Target, a DUF4237 domain-containing protein from Microbacterium (possibly a single domain of it): MTELWIGPDGRTLDREPIPAGAEVWDMYGPVNTRYVYLIQNGRPASYPERSLPWIENPAAYHQFLVVGDCIHLRAAYERSDDTALRRDLDDLVDIGYYRWDEPIFSGPVAPAFGEPGGAIQLLLPLPLSFYLRLGLVRELTVPGRTA

Starting binder, an antibody Fv: VH: QVQLVQSGAEVKKPGSSVKVSCKASGGSISNYIIGWVRQAPGQGLEWVGSVDPDSGTANYARKFQGRVTITADKSSNIAYMELTSLRFEDTAVYYCARTAPAVYNPYIGQNPLSFFVWGQGTTVTVSS VL: QSALTQPPSASGSPGQSVTISCTGTYNDIGGGGFVSWYQQHAGKVPKLMIFETIRRPSGVPDRFSGSKSGNTASLTVSGLQAEDEADYYCSSDAFGDNTLVFGGGTKLTVL

Predicted starting complex, target first:
Amino acid sequence: MTELWIGPDGRTLDREPIPAGAEVWDMYGPVNTRYVYLIQNGRPASYPERSLPWIENPAAYHQFLVVGDCIHLRAAYERSDDTALRRDLDDLVDIGYYRWDEPIFSGPVAPAFGEPGGAIQLLLPLPLSFYLRLGLVRELTVPGRTA
Amino acid sequence: QVQLVQSGAEVKKPGSSVKVSCKASGGSISNYIIGWVRQAPGQGLEWVGSVDPDSGTANYARKFQGRVTITADKSSNIAYMELTSLRFEDTAVYYCARTAPAVYNPYIGQNPLSFFVWGQGTTVTVSS
Amino acid sequence: QSALTQPPSASGSPGQSVTISCTGTYNDIGGGGFVSWYQQHAGKVPKLMIFETIRRPSGVPDRFSGSKSGNTASLTVSGLQAEDEADYYCSSDAFGDNTLVFGGGTKLTVL
């Protein structure tokens, strides 16, 4: 059972902007996702703390430095020269998928798949690629890994 | 504002085939999933299948395996559903619909299918 | 594929709350799958009311809310109004097989 996943199934989440200061997100898997984990105090969560149902693949590991306001996106959108991004985001607003200033959901991952959970997960209202294209996050080079 | 406009009503004989088109305007089918949902008279909604226009990968409800083909042409912004070996019970309104962005969910290993934009529907009547 | 189970009907008086259930298996609902809810007025195309189990598209009134507990998802319509009279369908993404199932639908009557 996955009742304590960060997600839409009734888990209570922090609805306020993440506190100021350096913030790093990490994840395993394809970057076409809305799921990331919060690195606190410079320590990534262990793989078991993520309760992922897959065998760990270190080559799929990514880290992202938060460099802008990932809740209040409108200023970055208005400054963007990326016409395709602006059209794509306009579409998502028009169909009601995204609302300006929509919060990021966060919470500890539940125990599942025989793993303890406990990593702080974030569920982004938009795909991670939008934050990259808006210049709000920047991918980091992970030590011991080459791109 | 994205709109999905479907081809017109069809009257078909049992054993024949139908191909319904779904043209998007005001937005793209790229980066989204296009699904097909039908509704027989007086009945509920039934998922037929879906296609990812970028990869061409389609998934079908088991009931339709072997009789349905769902495709998309990104350059024309049109998706298609073809249903063969038609039966009387295939009489229904067939809707195309477009999802939110196709993104990976690491806990279930698939893209969620929530249909934000719906076509007007195409009535297919199978009659002798 | 399995179907999701909804009550065939539900009713309430104006201003009351009504909850429509949608029950499936662990693989359909309980195991991290997303539930959507659609409203369909007679003769009209379906409209998405809830996605990702709890989220409302902008433009959908906040008196519509979604939740999930175990293998059951729920749609709650509070402050019931005459225009809420419609058919309501849940849907779920089946775990691990890239398919979608709908519930059988619930006819909501406003008394």

Binder residues carry the prefix H: (heavy chain) or L: (light chain) and are numbered sequentially along each chain; target residues have no prefix. In the starting complex, CDR-H3 runs from a helical patch (D91, L92, I95) and neighbouring Y97 and P127, past the loop at P30 to R34, to Y35, L52 and W54. CDR-L2 meets R34, G96, Y97 and E102.

Structures and effects on binding all come from a predictive model, and none has been measured. Each candidate is built on, and compared with, the best design so far, called the parent.

## Candidate 1: L:P57L

Given L:P57L, the variant is expected to roughly equal the parent in binding the target. Leucine rests against G96 just as the CDR-L2 proline does, so the ring seems unnecessary for this contact. Elsewhere, L:R55 gains contact with P125, while H:P101 loses Y97 and H:V103 loses N32 and P127. The parent is kept.

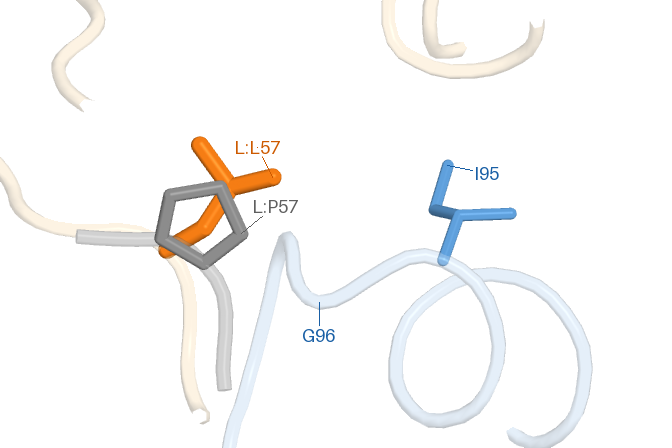
L:P57L beside I95 and G96, with the old side chain in gray, the new one in orange and target residues in blue. Dashes in these pictures mark polar contacts in a single prediction; only those that persist from model to model count as bonds in the text.

## Candidate 2: H:F116D and L:G30H

When H:F116D with L:G30H is set against the parent, predicted binding is worse. The CDR-H3 phenylalanine lies against I95 and Y97, whereas aspartate only grazes I95. The CDR-L1 histidine adds just a marginal touch on P8, and L:S58 loses its backbone hydrogen bond with G96. A short, charged side chain probably suits this hydrophobic patch poorly, although the two substitutions are not tested separately. Neither is kept.

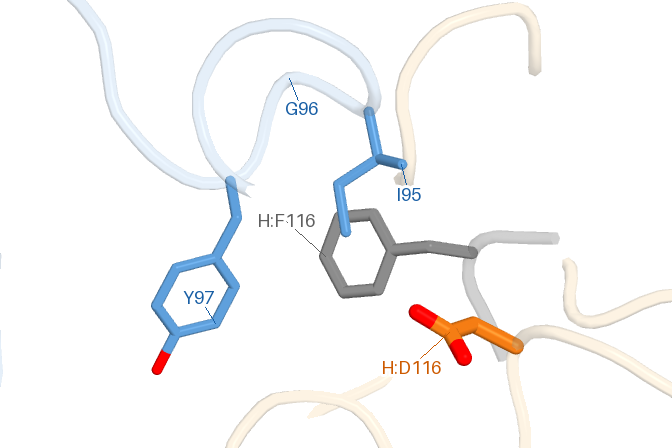
H:F116D shown with I95, G96 and Y97.

## Candidate 3: L:R55V

Following L:R55V, the target is predicted to be bound about as well as by the parent. Arginine forms a salt bridge with E102 and a hydrogen bond to the Y97 backbone, but also sits near the like-charged R34. Valine makes no lasting contact, and relief of that repulsion may offset the lost bonds. The parent is unchanged.

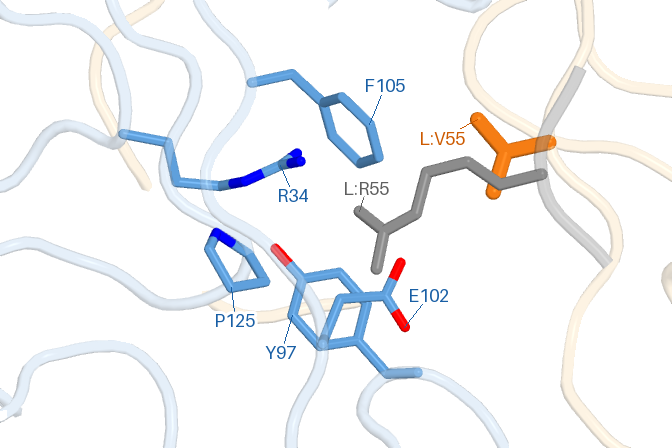
L:R55V shown with R34, Y97, E102, F105 and P125.

## Candidate 4: H:Y107L

With H:Y107L, affinity for the target will probably stay about the same. This CDR-H3 tyrosine contacts W5, Y35, L52 and Q121, and hydrogen-bonds to Y37, Q121 and the R50 backbone. Leucine gives these up and settles against P8 and F113, while L:F34 picks up Y35. The alternative hydrophobic contacts may compensate. Tyrosine is retained.

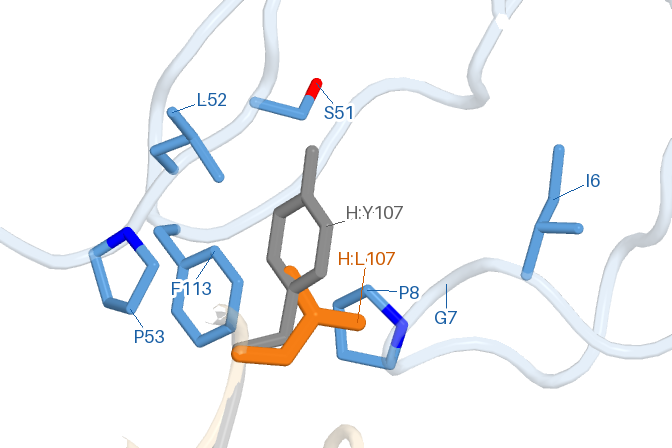
H:Y107L shown with nearby residues including P8, L52 and F113.

## Candidate 5: H:N105Y

With H:N105Y in place, the modelled complex is about as stable as before. Asparagine, in CDR-H3, both lies against Y35 and hydrogen-bonds to it; tyrosine keeps only the packing. Its larger ring may make up for the bond, or the bond may contribute little. The substitution is not adopted.

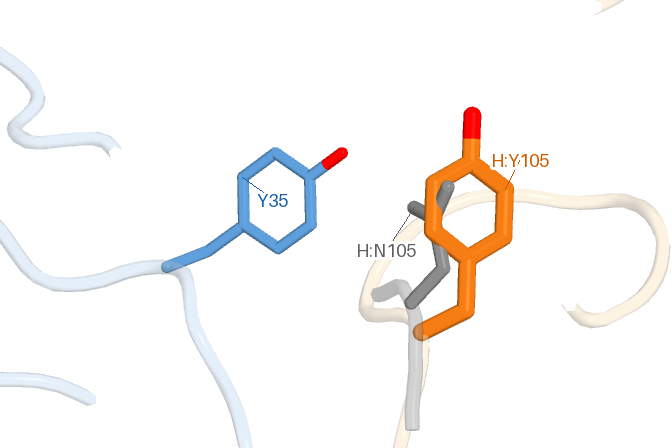
H:N105Y beside Y35.

## Candidate 6: H:P112I

After H:P112I, the predicted affinity for the target is higher. Neither proline nor isoleucine holds a contact with the target from this CDR-H3 position. H:Y104 gains packing against N32, but H:P101 loses Y97 and H:V103 loses N32 and P127, so the contacts do not explain the gain. Removing proline's backbone constraint may let the loop sit more favorably. This candidate becomes the parent.

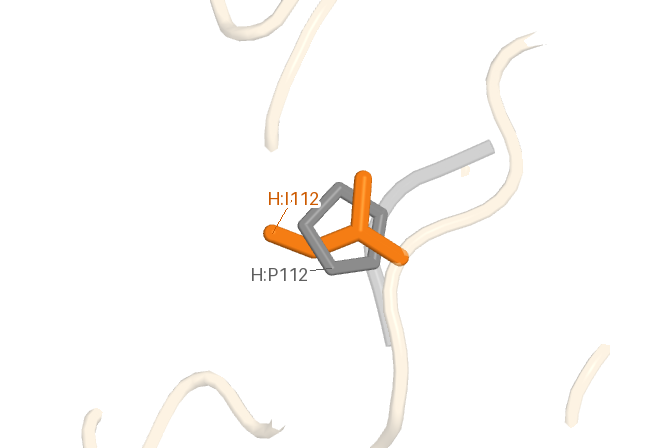
H:P112I, with no target residue near enough to be drawn.

## Candidate 7: H:Y104L

Given H:Y104L, the variant is expected to bind about as well as the parent. Leucine preserves this CDR-H3 position's contact with P30 and its main-chain hydrogen bond with N32, but loses the packing against N32 and the bond from its backbone to T33. The binder also shifts on the target, and H:P101 and H:V103 recover their earlier contacts. The aromatic ring appears dispensable, though the shift complicates that reading. The parent stands.

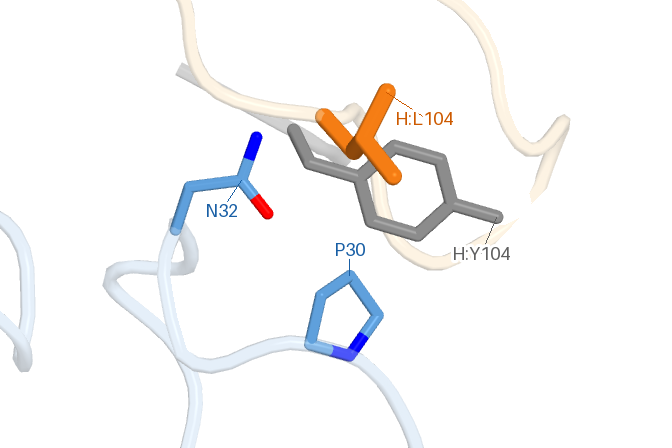
H:Y104L shown with P30 and N32.

## Candidate 8: L:G30Y

Comparing L:G30Y with the parent, predicted binding is about equivalent. Glycine only brushes M1, whereas tyrosine extends to lie against D9. That contact is probably too peripheral to add much. The tolerance of a bulky ring here suggests, without proving, that H:F116D was the costly part of candidate 2. Glycine is retained.

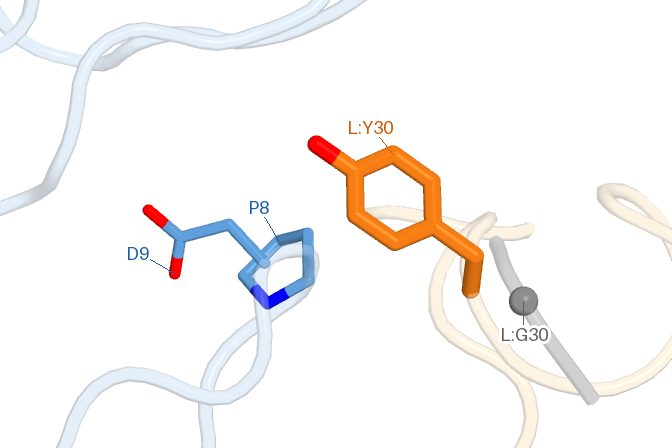
L:G30Y shown with P8 and D9.

## Candidate 9: L:S58Q

Following L:S58Q, the target should be bound about as well as by the parent, according to the model. The CDR-L2 hydrogen bond with G96 joins backbone to backbone, so it can survive a change of side chain. Glutamine keeps it and adds some packing against G96, to no evident benefit. The parent is kept.

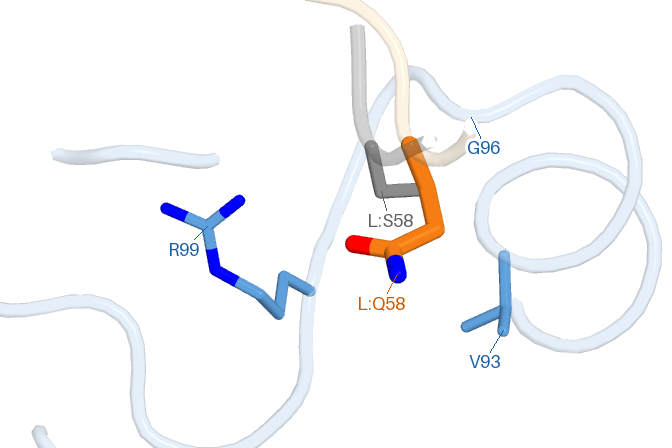
L:S58Q shown with V93, G96 and R99.

## Candidate 10: H:F116M and L:F51Q

With H:F116M and L:F51Q together, affinity for the target will probably increase. Methionine keeps phenylalanine's contacts with I95 and Y97 and also reaches G96. Glutamine, at a framework position, lies against Y97 as its predecessor does. H:P101 regains Y97, and H:Y107 meets F113 while losing its bonds to Y37 and R50.

Two flexible side chains may fit around Y97 better than two rigid rings, and methionine, unlike the aspartate of candidate 2, keeps the patch hydrophobic. Neither substitution can be credited alone. Both are carried forward in the new parent.

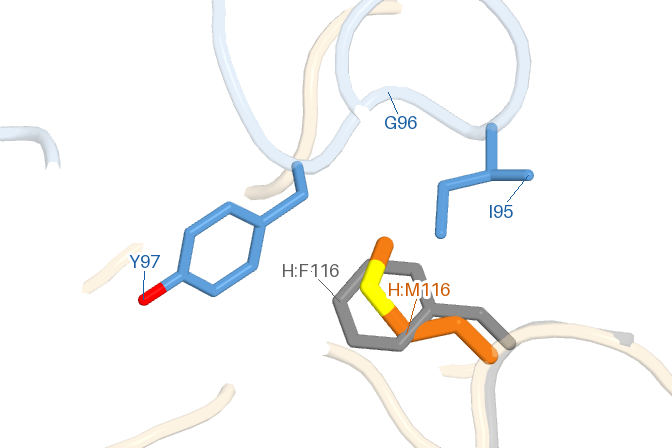
H:F116M shown with I95, G96 and Y97.

## Candidate 11: H:A102K and H:I108L

With H:A102K and H:I108L in place, the computed strength of the complex is little changed. The alanine backbone hydrogen-bonds to N32, whereas lysine only skims N32 and P127. Leucine, like isoleucine, is at the limit of contact with W54. The bond from the H:Y104 backbone to T33 also goes, and new contacts from H:Y107 to P8 and L:I54 to I6 may balance the losses. Neither CDR-H3 substitution is adopted.

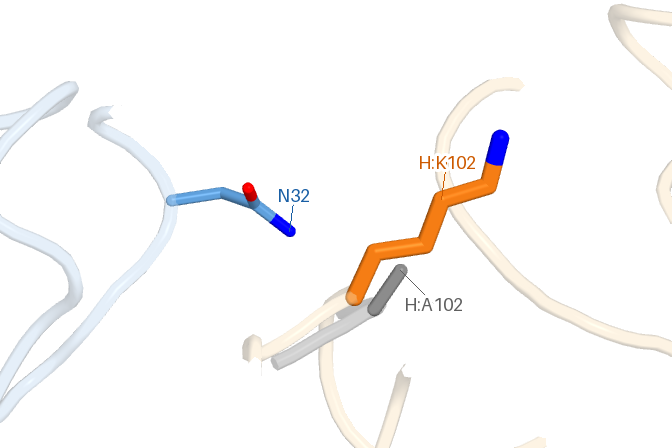
H:A102K beside N32.

## Candidate 12: L:R55Q and L:P57T

After L:R55Q and L:P57T, the predicted affinity is lower. In this parent, L:R55 lies against R34, Y97 and P125, hydrogen-bonds to Y97 and the P125 backbone, and pairs with E102. Glutamine offers only a hydrogen bond to R34. Threonine loses proline's faint contact with G96, and H:M116 also disengages from G96.

Losing the arginine network is a plausible cause. Valine is tolerated in candidate 3, but that earlier parent's arginine is less extensively engaged. A contribution from threonine cannot be excluded. Both substitutions are discarded.

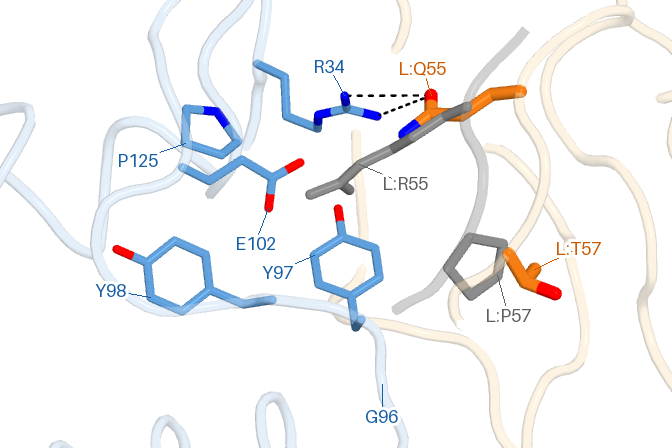
L:R55Q and L:P57T shown with nearby residues including R34, G96, Y97, E102 and P125.

## Candidate 13: H:A102H

Given H:A102H, the variant is expected to roughly match the parent in binding. Histidine keeps the hydrogen bond from the main chain to N32, and its ring finds no lasting partner. Together with the lysine result, this suggests that the position has room for larger side chains but gains nothing from these two. Alanine stays.

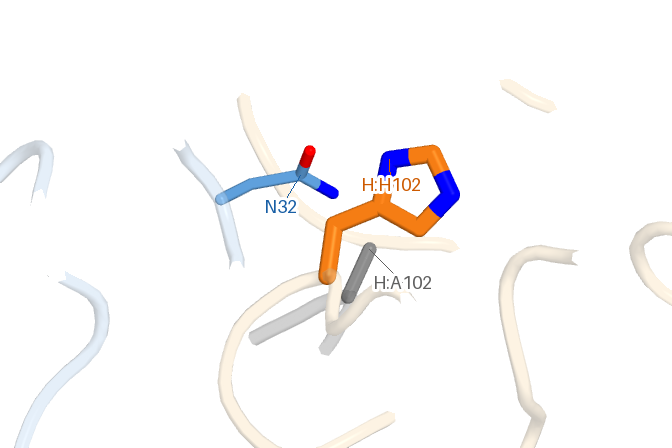
H:A102H beside N32.

## Candidate 14: L:P57S

When L:P57S is set against the parent, predicted binding is about the same. Serine, like proline, only just reaches G96. With leucine also tolerated, the position seems permissive, which points toward L:R55Q as the likelier liability in candidate 12. The parent is unchanged.

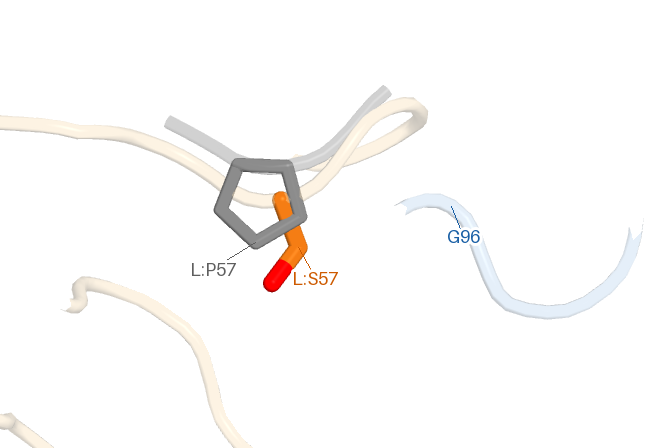
L:P57S beside G96.

## Candidate 15: H:P101M

Following H:P101M, the target is predicted to be bound about as well as by the parent. This CDR-H3 proline nestles against L92, Y97 and P127; methionine keeps L92 and P127 and exchanges Y97 for F130. Elsewhere, hydrogen bonds from H:Y32 to D91 and H:N111 to N32 disappear, while H:Y107 regains its bond to Y37. Either nonpolar side chain appears to suit this hydrophobic surface. Proline is retained.

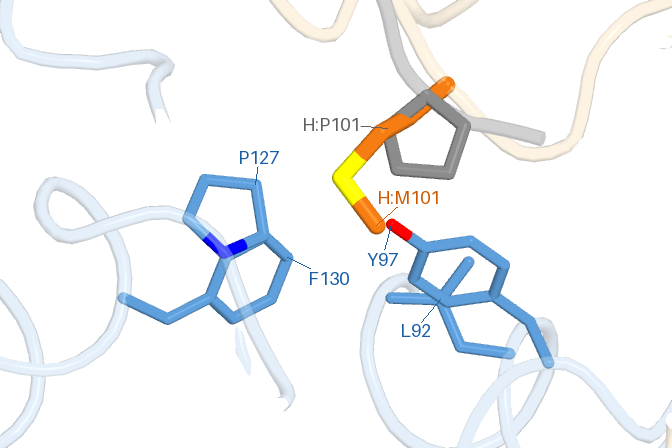
H:P101M shown with L92, Y97, P127 and F130.

## Candidate 16: H:Y107P and L:G31Q

With H:Y107P and L:G31Q together, affinity for the target will probably decrease. Tyrosine here contacts G7, L52 and F113 and hydrogen-bonds to Q121, while proline retains only F113. The CDR-L1 glutamine, like glycine, scarcely meets F113.

Since leucine is tolerated at H:107 in an earlier parent, losing the tyrosine bond alone is an unlikely explanation. Proline may cover too little surface or stiffen the loop next to H:P106, and replacing glycine could also strain CDR-L1. Neither substitution is kept.

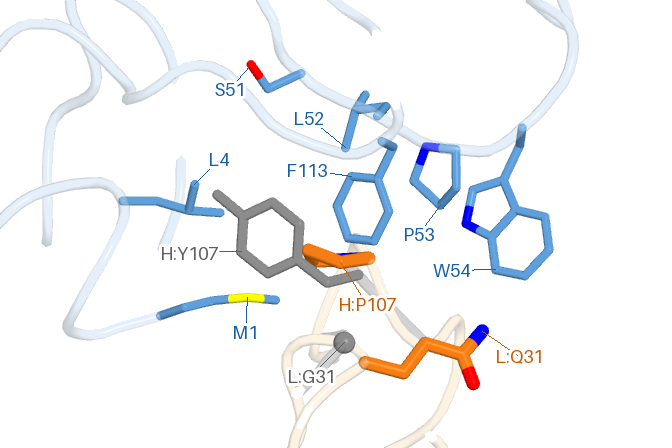
H:Y107P and L:G31Q shown with nearby residues including L52, W54 and F113.

## Final design

The best design is candidate 10, which carries H:P112I, H:F116M and L:F51Q. It is predicted to bind far better than the starting design, and its interface is modelled with confidence.

Final sequence: VH: QVQLVQSGAEVKKPGSSVKVSCKASGGSISNYIIGWVRQAPGQGLEWVGSVDPDSGTANYARKFQGRVTITADKSSNIAYMELTSLRFEDTAVYYCARTAPAVYNPYIGQNILSFMVWGQGTTVTVSS VL: QSALTQPPSASGSPGQSVTISCTGTYNDIGGGGFVSWYQQHAGKVPKLMIQETIRRPSGVPDRFSGSKSGNTASLTVSGLQAEDEADYYCSSDAFGDNTLVFGGGTKLTVL

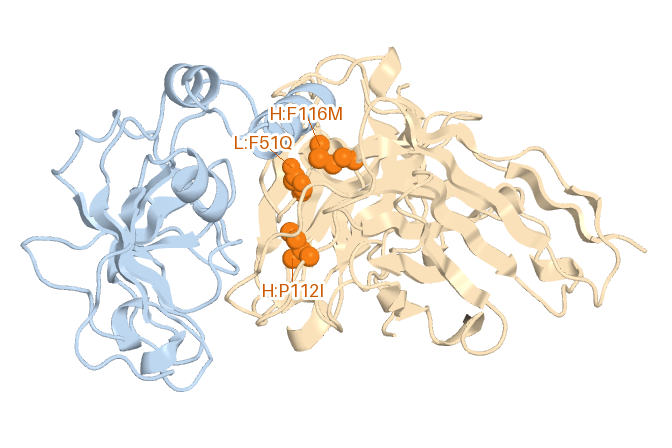
The whole final complex, with the target in pale blue, the binder in pale orange and side chains that differ from the start as orange spheres.

## What the predictions favor

The predictions favor nonpolar cover over L92, I95, Y97 and P127, supplied by H:A100, H:P101, H:M116 and H:V117. The preferred arrangement around Y97 pairs methionine at H:116 with glutamine at L:51. Isoleucine is favored over proline at H:112, apparently for an indirect reason.

The modelled polar anchors are H:R98 and H:Y32 at D91, L:E52 at R34, and L:R55 at E102, Y97 and P125; the arginine at L:55 seems worth keeping in the final design. Backbone hydrogen bonds from H:102 and H:104 to N32 and from L:58 to G96 persist with different side chains. H:107 accepts a sizeable hydrophobic residue, either tyrosine or leucine, while L:30 and L:57 offer no predicted gain with the residues tried.

The predictions disfavor aspartate at H:116, glutamine at L:55 and proline at H:107, although each appears only alongside a second substitution. Extra contacts at the rim of the site do not by themselves improve predicted binding.